# Interface edits in a minibinder against a fungal lipocalin-like protein

The target was a lipocalin-like domain-containing protein from Pezizomycotina, possibly a single domain of it. Its binding site lay mostly on β-strands.

Target sequence: MSVEEFREKILGAWQLLSYRAEPVNGDEPIYPFTKNAQGIVIYSYDGYLSAQLMAPGRVPFHTSDRLAGTEKELADGLRTYMAYSGKFSVYRGLDGHPRLLHGMQVSSFPNWIGDTQERVAKIEGDILILSPADPVSLAGKIVRPVLQLRKL

Starting minibinder, 66 residues: SEEEADAQRFRNNAKYAIRKAKAEGKMTNAQILAMMIVKLAKYAYVNGLSPETIQELLEFLKREVA

Folding the sequences together gives this model.
């Protein structure tokens, strides 16, 4: 599949089917938002991506004022939700496969703001599989997070 | 400008990444700079940074790692 074909095929909205992190040391997979993680990833025609992922069953705050949660409510909220947006680009990697660059203009995790993350992507029918080109740190382990998505 | 904002986001992230790499103590300054040059290249590509801005950010990295 050409880079141009791949870019065309990823445009639109994708529903998260699973979010799984595989430790590089061979330990059992981690499911950061449980096996029932929910999410939507959108690649826009004008070159932006928006990704939002969450754990199921997030507990509402005791108050309708979104800035007045308790420390526990705020912390649990951040632990169970992940979002980022910015520009994306597609290019052909040295291995001959399409690669995605995700620019991080805004992010729920501040450490990602101004970062660029590379993804290895595979499309089969209406399924998109995204994995990082490089391992990352998560929950004290070095892992490869893998997203599986279905076209909406 | 949008490009100035992009550059500032990169500088902020780079300071964090360099500080973290130095604290871990597993890389030389040359290795840290090489890592940051790869990060700059990807960032510039995805955000469409001008050659002038890329040059400024490269000089920033050299000073920050030193």

The target's strands supplied K87, F88, S89, L101, G103, Q105 and G114 through E118, with N111 in a helix and I113 in a loop. Binder helix 1 reached from target K87 to the region around N111 and G114, while helix 2 covered L101 and formed salt bridges with D115 and E118.

All structures and binding changes were computed, not measured in the lab. The starting design served as the first running best.

## K39M + V46R

Here K39M + V46R lowered predicted binding. On helix 2, K39 had formed a salt bridge with target D115, and V46 had nestled against target K87, F88, L101 and G103. The variant could not be placed reliably, so the cause is an inference: methionine gave up the charge pair, and arginine brought a long, charged chain to a close, largely nonpolar contact.

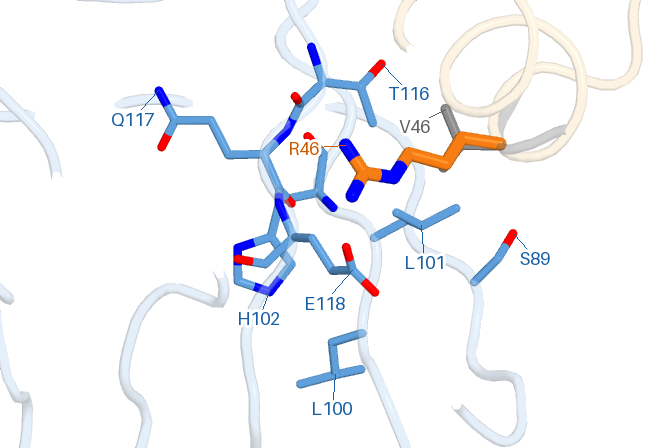
V46R overlaid on the earlier pose near target L101 and T116, with the old side chain gray, the new one orange and target residues blue. Here and below, any dashes link polar atoms that lie close in one sampled model; the text counts only contacts that most of the models share.

## Y45F + N47S

With Y45F + N47S, the binder was predicted to bind about as before, and neither edit was kept. F45 stayed against target S89 but lost the tyrosine's contact with L101. Where N47 had grazed target K87, S47 made a backbone hydrogen bond to it. Binder D6 gained polar contacts with target K87 and Q105, and binder R9 with the Q105 backbone, while binder K42 left target T116. The gains and losses may have cancelled.

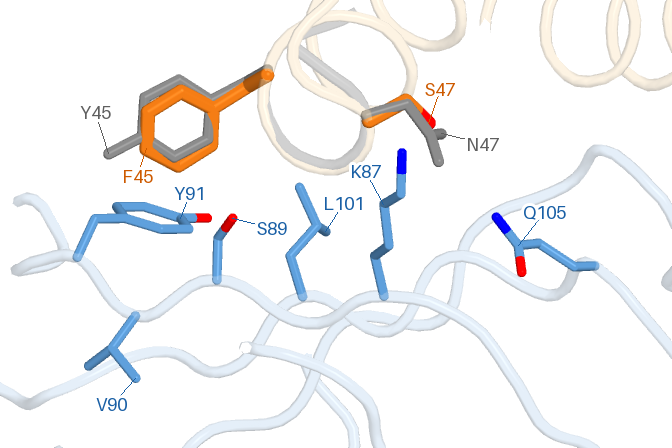
Y45F and N47S with target K87, S89, L101 and Q105.

## N13Y + V46W

The N13Y + V46W variant was expected to lose a great deal of affinity. N13 on helix 1 had hydrogen-bonded to the target backbone at N111 and I113, and V46 had sat close against the strands. No dependable pose emerged. Tryptophan may have been too bulky for the valine's space, although the tyrosine could also have contributed.

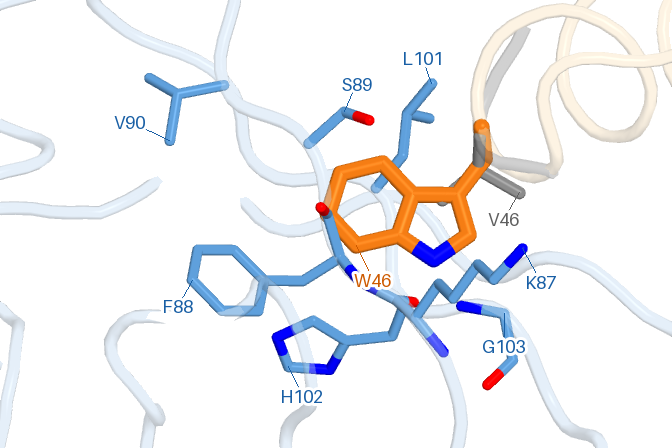
V46W overlaid on the earlier pose among target K87, F88, L101 and G103.

## R9Q + K42V

The R9Q + K42V variant's modelled grip was far looser than before. Binder R9 had rested on target Q105 and I113, while K42 had lain across target L101 and T116 and paired with E118. The new contacts were uncertain, but both replacements are shorter and uncharged, and valine cannot make that salt bridge.

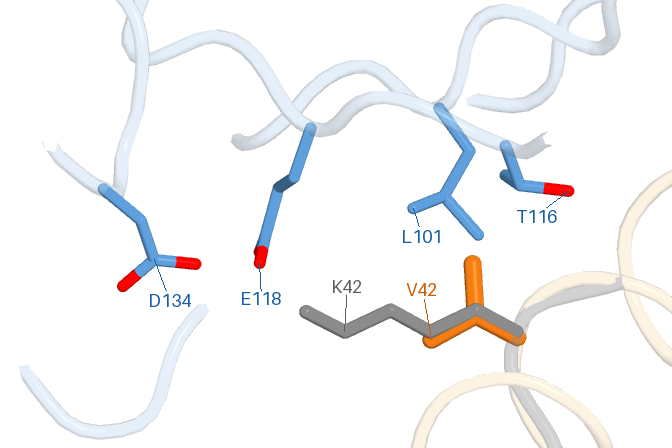
K42V overlaid on the earlier pose near target L101, T116 and E118.

## N13H + Y16S

Against the target, N13H + Y16S performed on par with the running best in the predictions and was not carried forward. H13 kept the hydrogen bond to the target's N111 backbone, lost the one to I113 and added one to D115. Y16 had leaned on and hydrogen-bonded to target N111, whereas S16 made no lasting contact. Either the tyrosine was dispensable here or the histidine compensated.

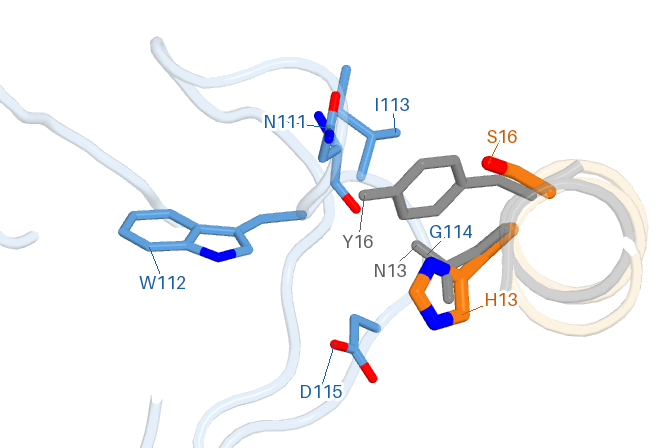
N13H and Y16S beside target N111 through D115.

## E2Q + K42M

E2Q + K42M seemed to hurt predicted binding. Each edit neutralized a side chain that had formed a salt bridge, binder E2 with target K87 and binder K42 with target E118. Methionine keeps much of lysine's nonpolar length, so charge may have been what was missed, but the variant had no reliable pose to confirm it.

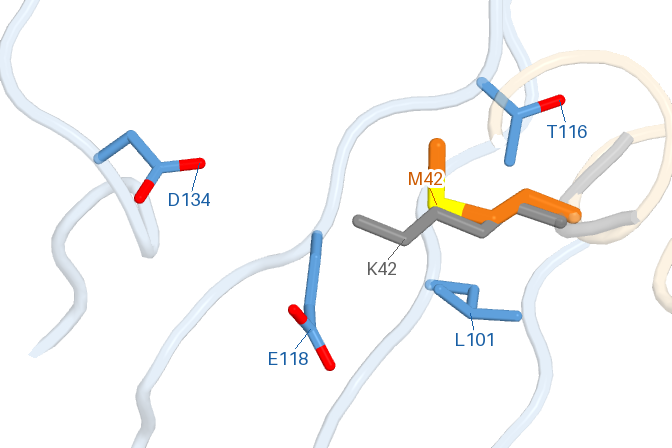
K42M with target L101, T116 and E118.

## D6T + N47Q

Here D6T + N47Q reduced computed binding. Binder D6 had only brushed target Q105, as N47 had target K87. The variant's placement was uncertain, and such faint original contacts do not explain the loss.

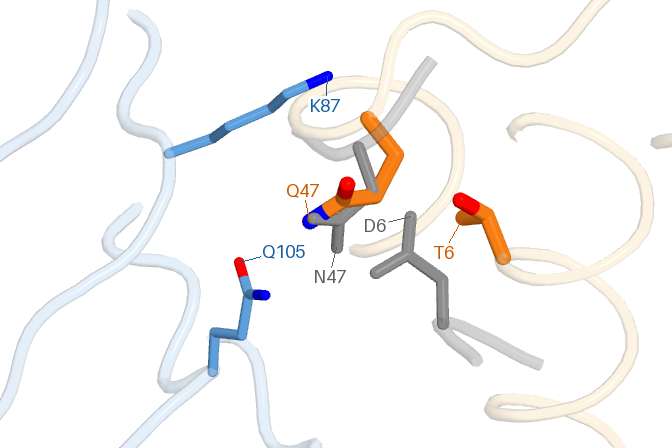
N47Q and D6T near target K87 and Q105.

## E2D + R9Y

With E2D + R9Y, the binder was predicted to bind less avidly. Aspartate kept the charge that had paired with target K87 but had less reach. Tyrosine put a rigid ring where a flexible arginine had lain over target Q105 and I113. Either could have spoiled the fit, though the new geometry remained unresolved.

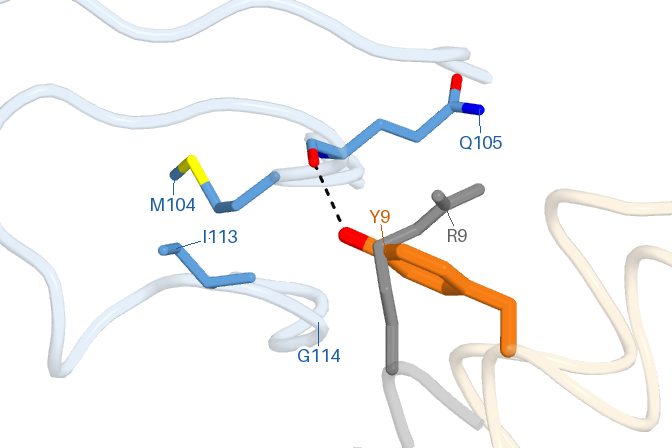
R9Y with target Q105, I113 and G114.

## N13K + V46E

The N13K + V46E variant was expected to have much lower affinity. It had no trustworthy pose, but lysine would be unlikely to reproduce asparagine's short-range bonds to the target backbone. Glutamate at binder position 46 probably also paid a cost for shedding water beside target F88 and L101, even with K87 nearby.

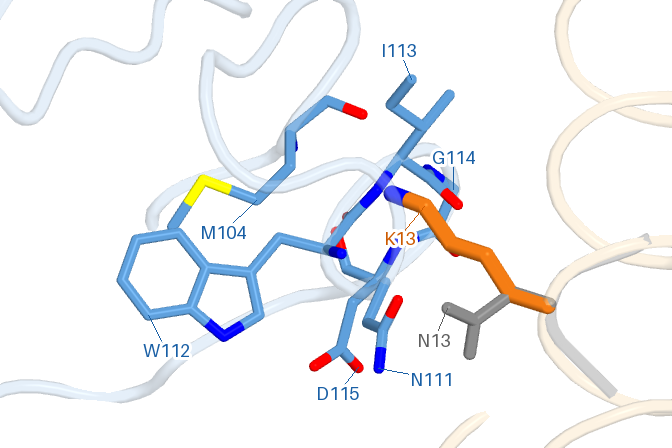
N13K overlaid on the earlier pose beside target N111, I113 and D115.

## F10Y + K39E

The F10Y + K39E variant's predicted hold on the target was much weaker. F10 on helix 1 had scarcely reached target G114, while K39 had paired with target D115. Although the complex could not be modelled with confidence, repulsion between E39 and D115 is a plausible cause. The added hydroxyl at position 10 cannot be ruled out.

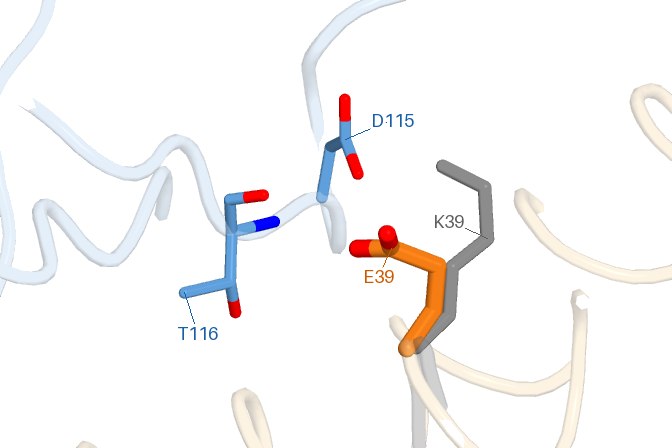
K39E overlaid on the earlier pose near target D115 and T116.

## Y43N + Y45K

Against the target, Y43N + Y45K was predicted to perform worse than the running best. Helix 2 gave up the rings that had rested on target G114 (Y43) and on S89 and L101 (Y45). The replacements could not be located reliably, but a charged lysine may have been a poor neighbor for the leucine.

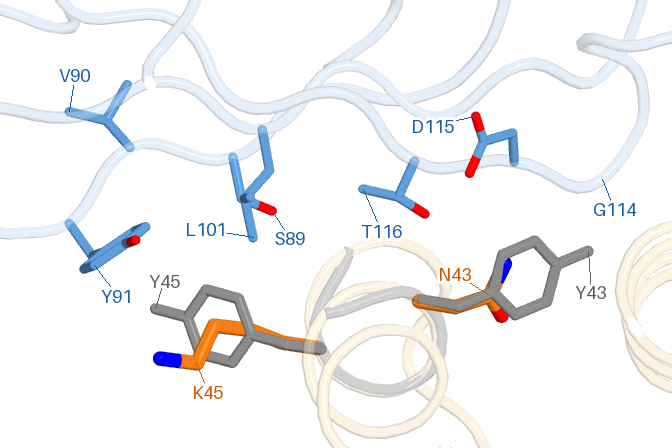
Y45K and Y43N overlaid on the earlier pose with target S89, L101 and G114.

## N13W + Y43T

N13W + Y43T seemed to help predicted binding greatly, and this variant became the running best. W13 lost asparagine's hydrogen bonds to the target backbone but still lay against G114 and D115. Glycine has no side chain, so it can leave a flat surface suited to a broad ring.

T43 traded tyrosine's contact with target G114 for a hydrogen bond to T116. That target threonine also gained a backbone hydrogen bond from binder K39 and a contact with binder V46. The smaller residue at 43 may have let helix 2 settle while making room for the tryptophan, but the credit belongs to the pair.

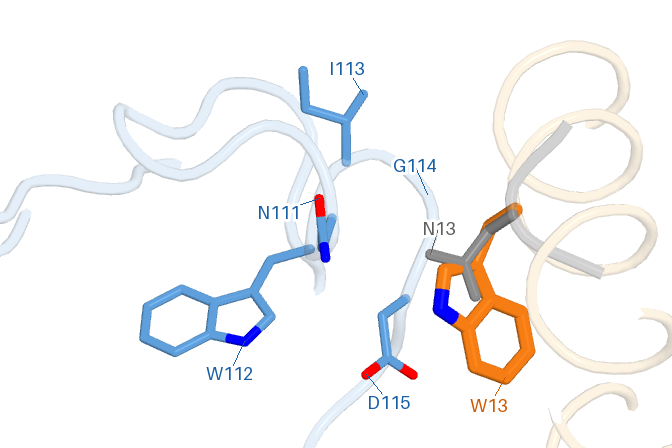
N13W beside target N111, I113, G114 and D115.

## W13H + N47F

Here W13H + N47F kept modelled binding about steady, so the running best stayed as it was. H13 still covered target G114 and D115 and added a hydrogen bond to the N111 backbone. F47 settled against target K87, G103 and Q105, where asparagine had made little contact. Binder K39 and V46 lost their contacts with target T116, possibly offsetting those gains.

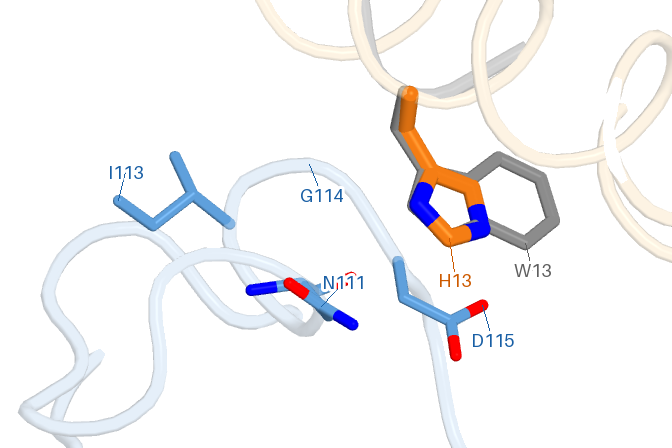
W13H with target N111, G114 and D115.

## Y16R + Y45R

With Y16R + Y45R, the binder was expected to bind far less avidly. The tyrosines had met target N111 (Y16) and S89 and L101 (Y45). No convincing arrangement was found for the variant. Flexible, charged arginines may have suited these uncharged surfaces poorly.

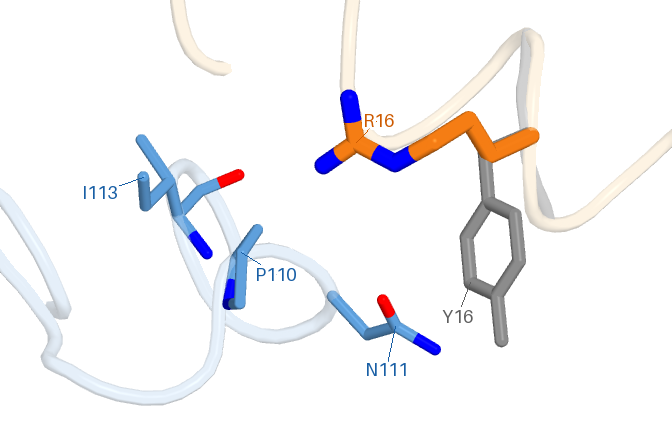
Y16R overlaid on the earlier pose near target P110, N111 and I113.

## F10R + K39H

The F10R + K39H variant was predicted to lose much of its affinity. Binder K39 had reached both target D115 and the T116 backbone, which a shorter, mostly neutral histidine would struggle to do. F10 had hardly met the target, so arginine there might instead have disturbed the binder's own packing. Without a reliable pose, both ideas remain inferences.

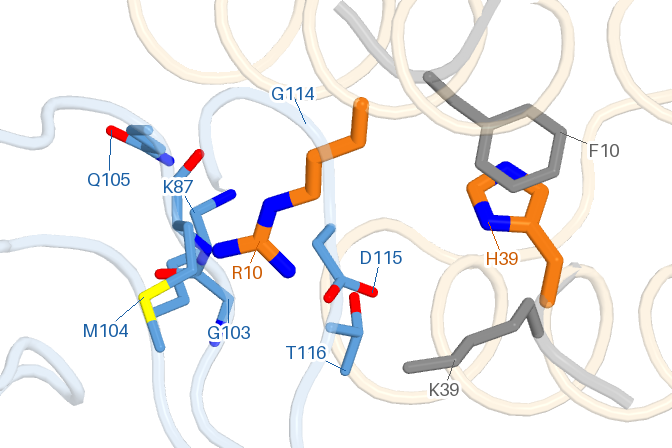
K39H and F10R overlaid on the earlier pose with target G114, D115 and T116.

## W13N + Y16H

The W13N + Y16H variant's computed grip was looser than before. N13 recovered its hydrogen bonds to the target backbone at N111 and I113. However, H16 only skimmed target N111, which tyrosine had lain against and bonded to, and binder K39 lost its bond to target T116. The restored bonds apparently did not make up for the other changes.

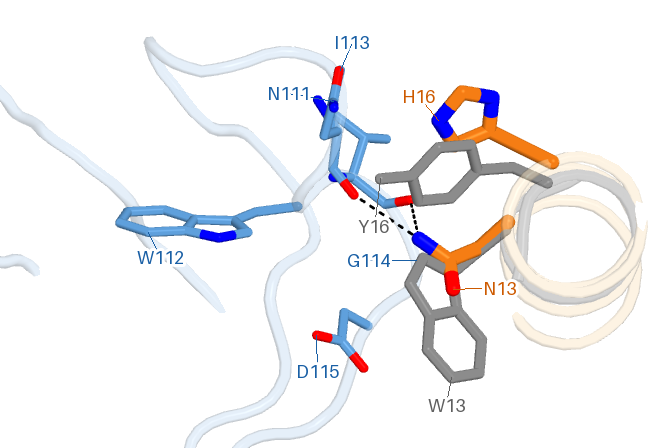
W13N and Y16H beside target N111 through D115.

## Y16Q + N47R

Against the target, Y16Q + N47R fared far worse than the running best in the predictions. Glutamine removed the ring that had met target N111, and arginine introduced a positive charge near target K87. Lost packing and repulsion are both plausible, but the bound position was too uncertain to tell.

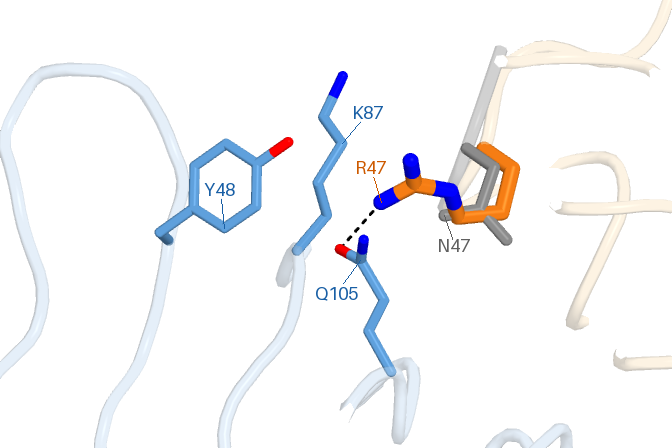
N47R near target Y48, K87 and Q105.

## Y16N + V46W

Y16N + V46W seemed to hurt modelled binding badly. The variant had no dependable placement. Asparagine was probably too short to replace tyrosine at target N111, and tryptophan may again have crowded the spot where valine met target K87, F88, L101 and T116.

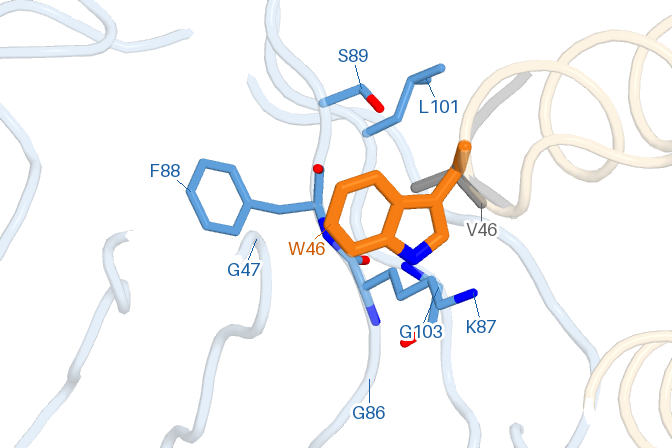
V46W overlaid on the earlier pose with target K87, F88, S89 and L101.

## E2I + Y45T

Here E2I + Y45T raised predicted binding, and both edits were kept. Binder E2 had formed a salt bridge with target K87 and a hydrogen bond with target Y48, whereas I2 merely grazed K87. T45 retained tyrosine's contact with target L101 but not with S89. Threonine's methyl group could suit the leucine, but the contacts do not explain the gain.

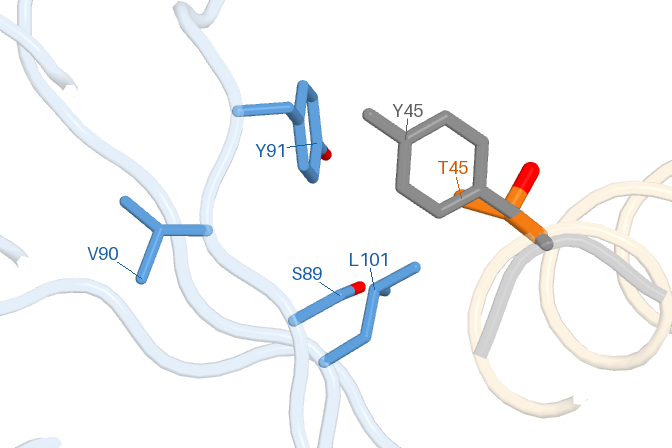
Y45T with target S89, V90, Y91 and L101.

## E2I + N13W + Y43T + Y45T

The best design overall combined these edits and was predicted to bind far better than the start, with a confidently modelled interface.

Final sequence: SIEEADAQRFRNWAKYAIRKAKAEGKMTNAQILAMMIVKLAKTATVNGLSPETIQELLEFLKREVA

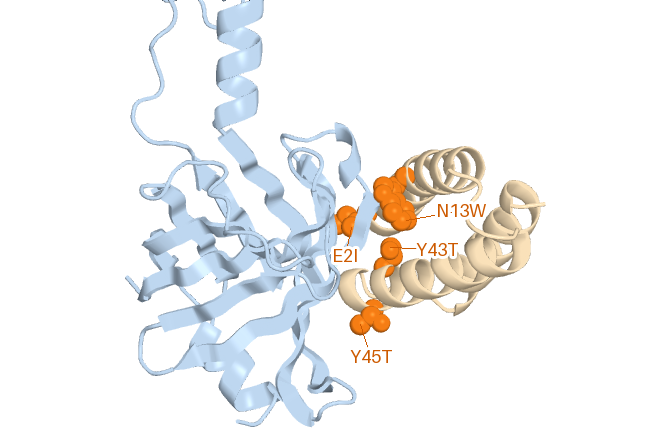
The whole final complex, with the target pale blue, the binder pale orange and the side chains that differ from the start as orange spheres.

## What this target wants from a binder

Every variant carried two edits, so preferences at single positions are inferred. On binder helix 2, the predictions favored lysine at 39 for target D115 and the T116 backbone, and lysine at 42 to cross target L101 and T116 and reach E118. They also favored compact residues against the strands: threonine at 43 to hydrogen-bond with target T116, valine at 46 beside target F88 and L101, and threonine at 45, where uncharged aromatics were also tolerated.

On helix 1, they favored arginine at 9 along target Q105 and I113, and a ring at 13 over target G114 and D115, namely tryptophan or, alongside F47, histidine. Tyrosine at 16 was the safest partner for target N111, although serine was tolerated together with H13. The salt bridge from binder position 2 was dispensable when T45 was present.

The predictions went against variants that replaced K39, K42 or R9, put bulk or charge at 46, or placed a positive charge at 10, 13, 16, 45 or 47.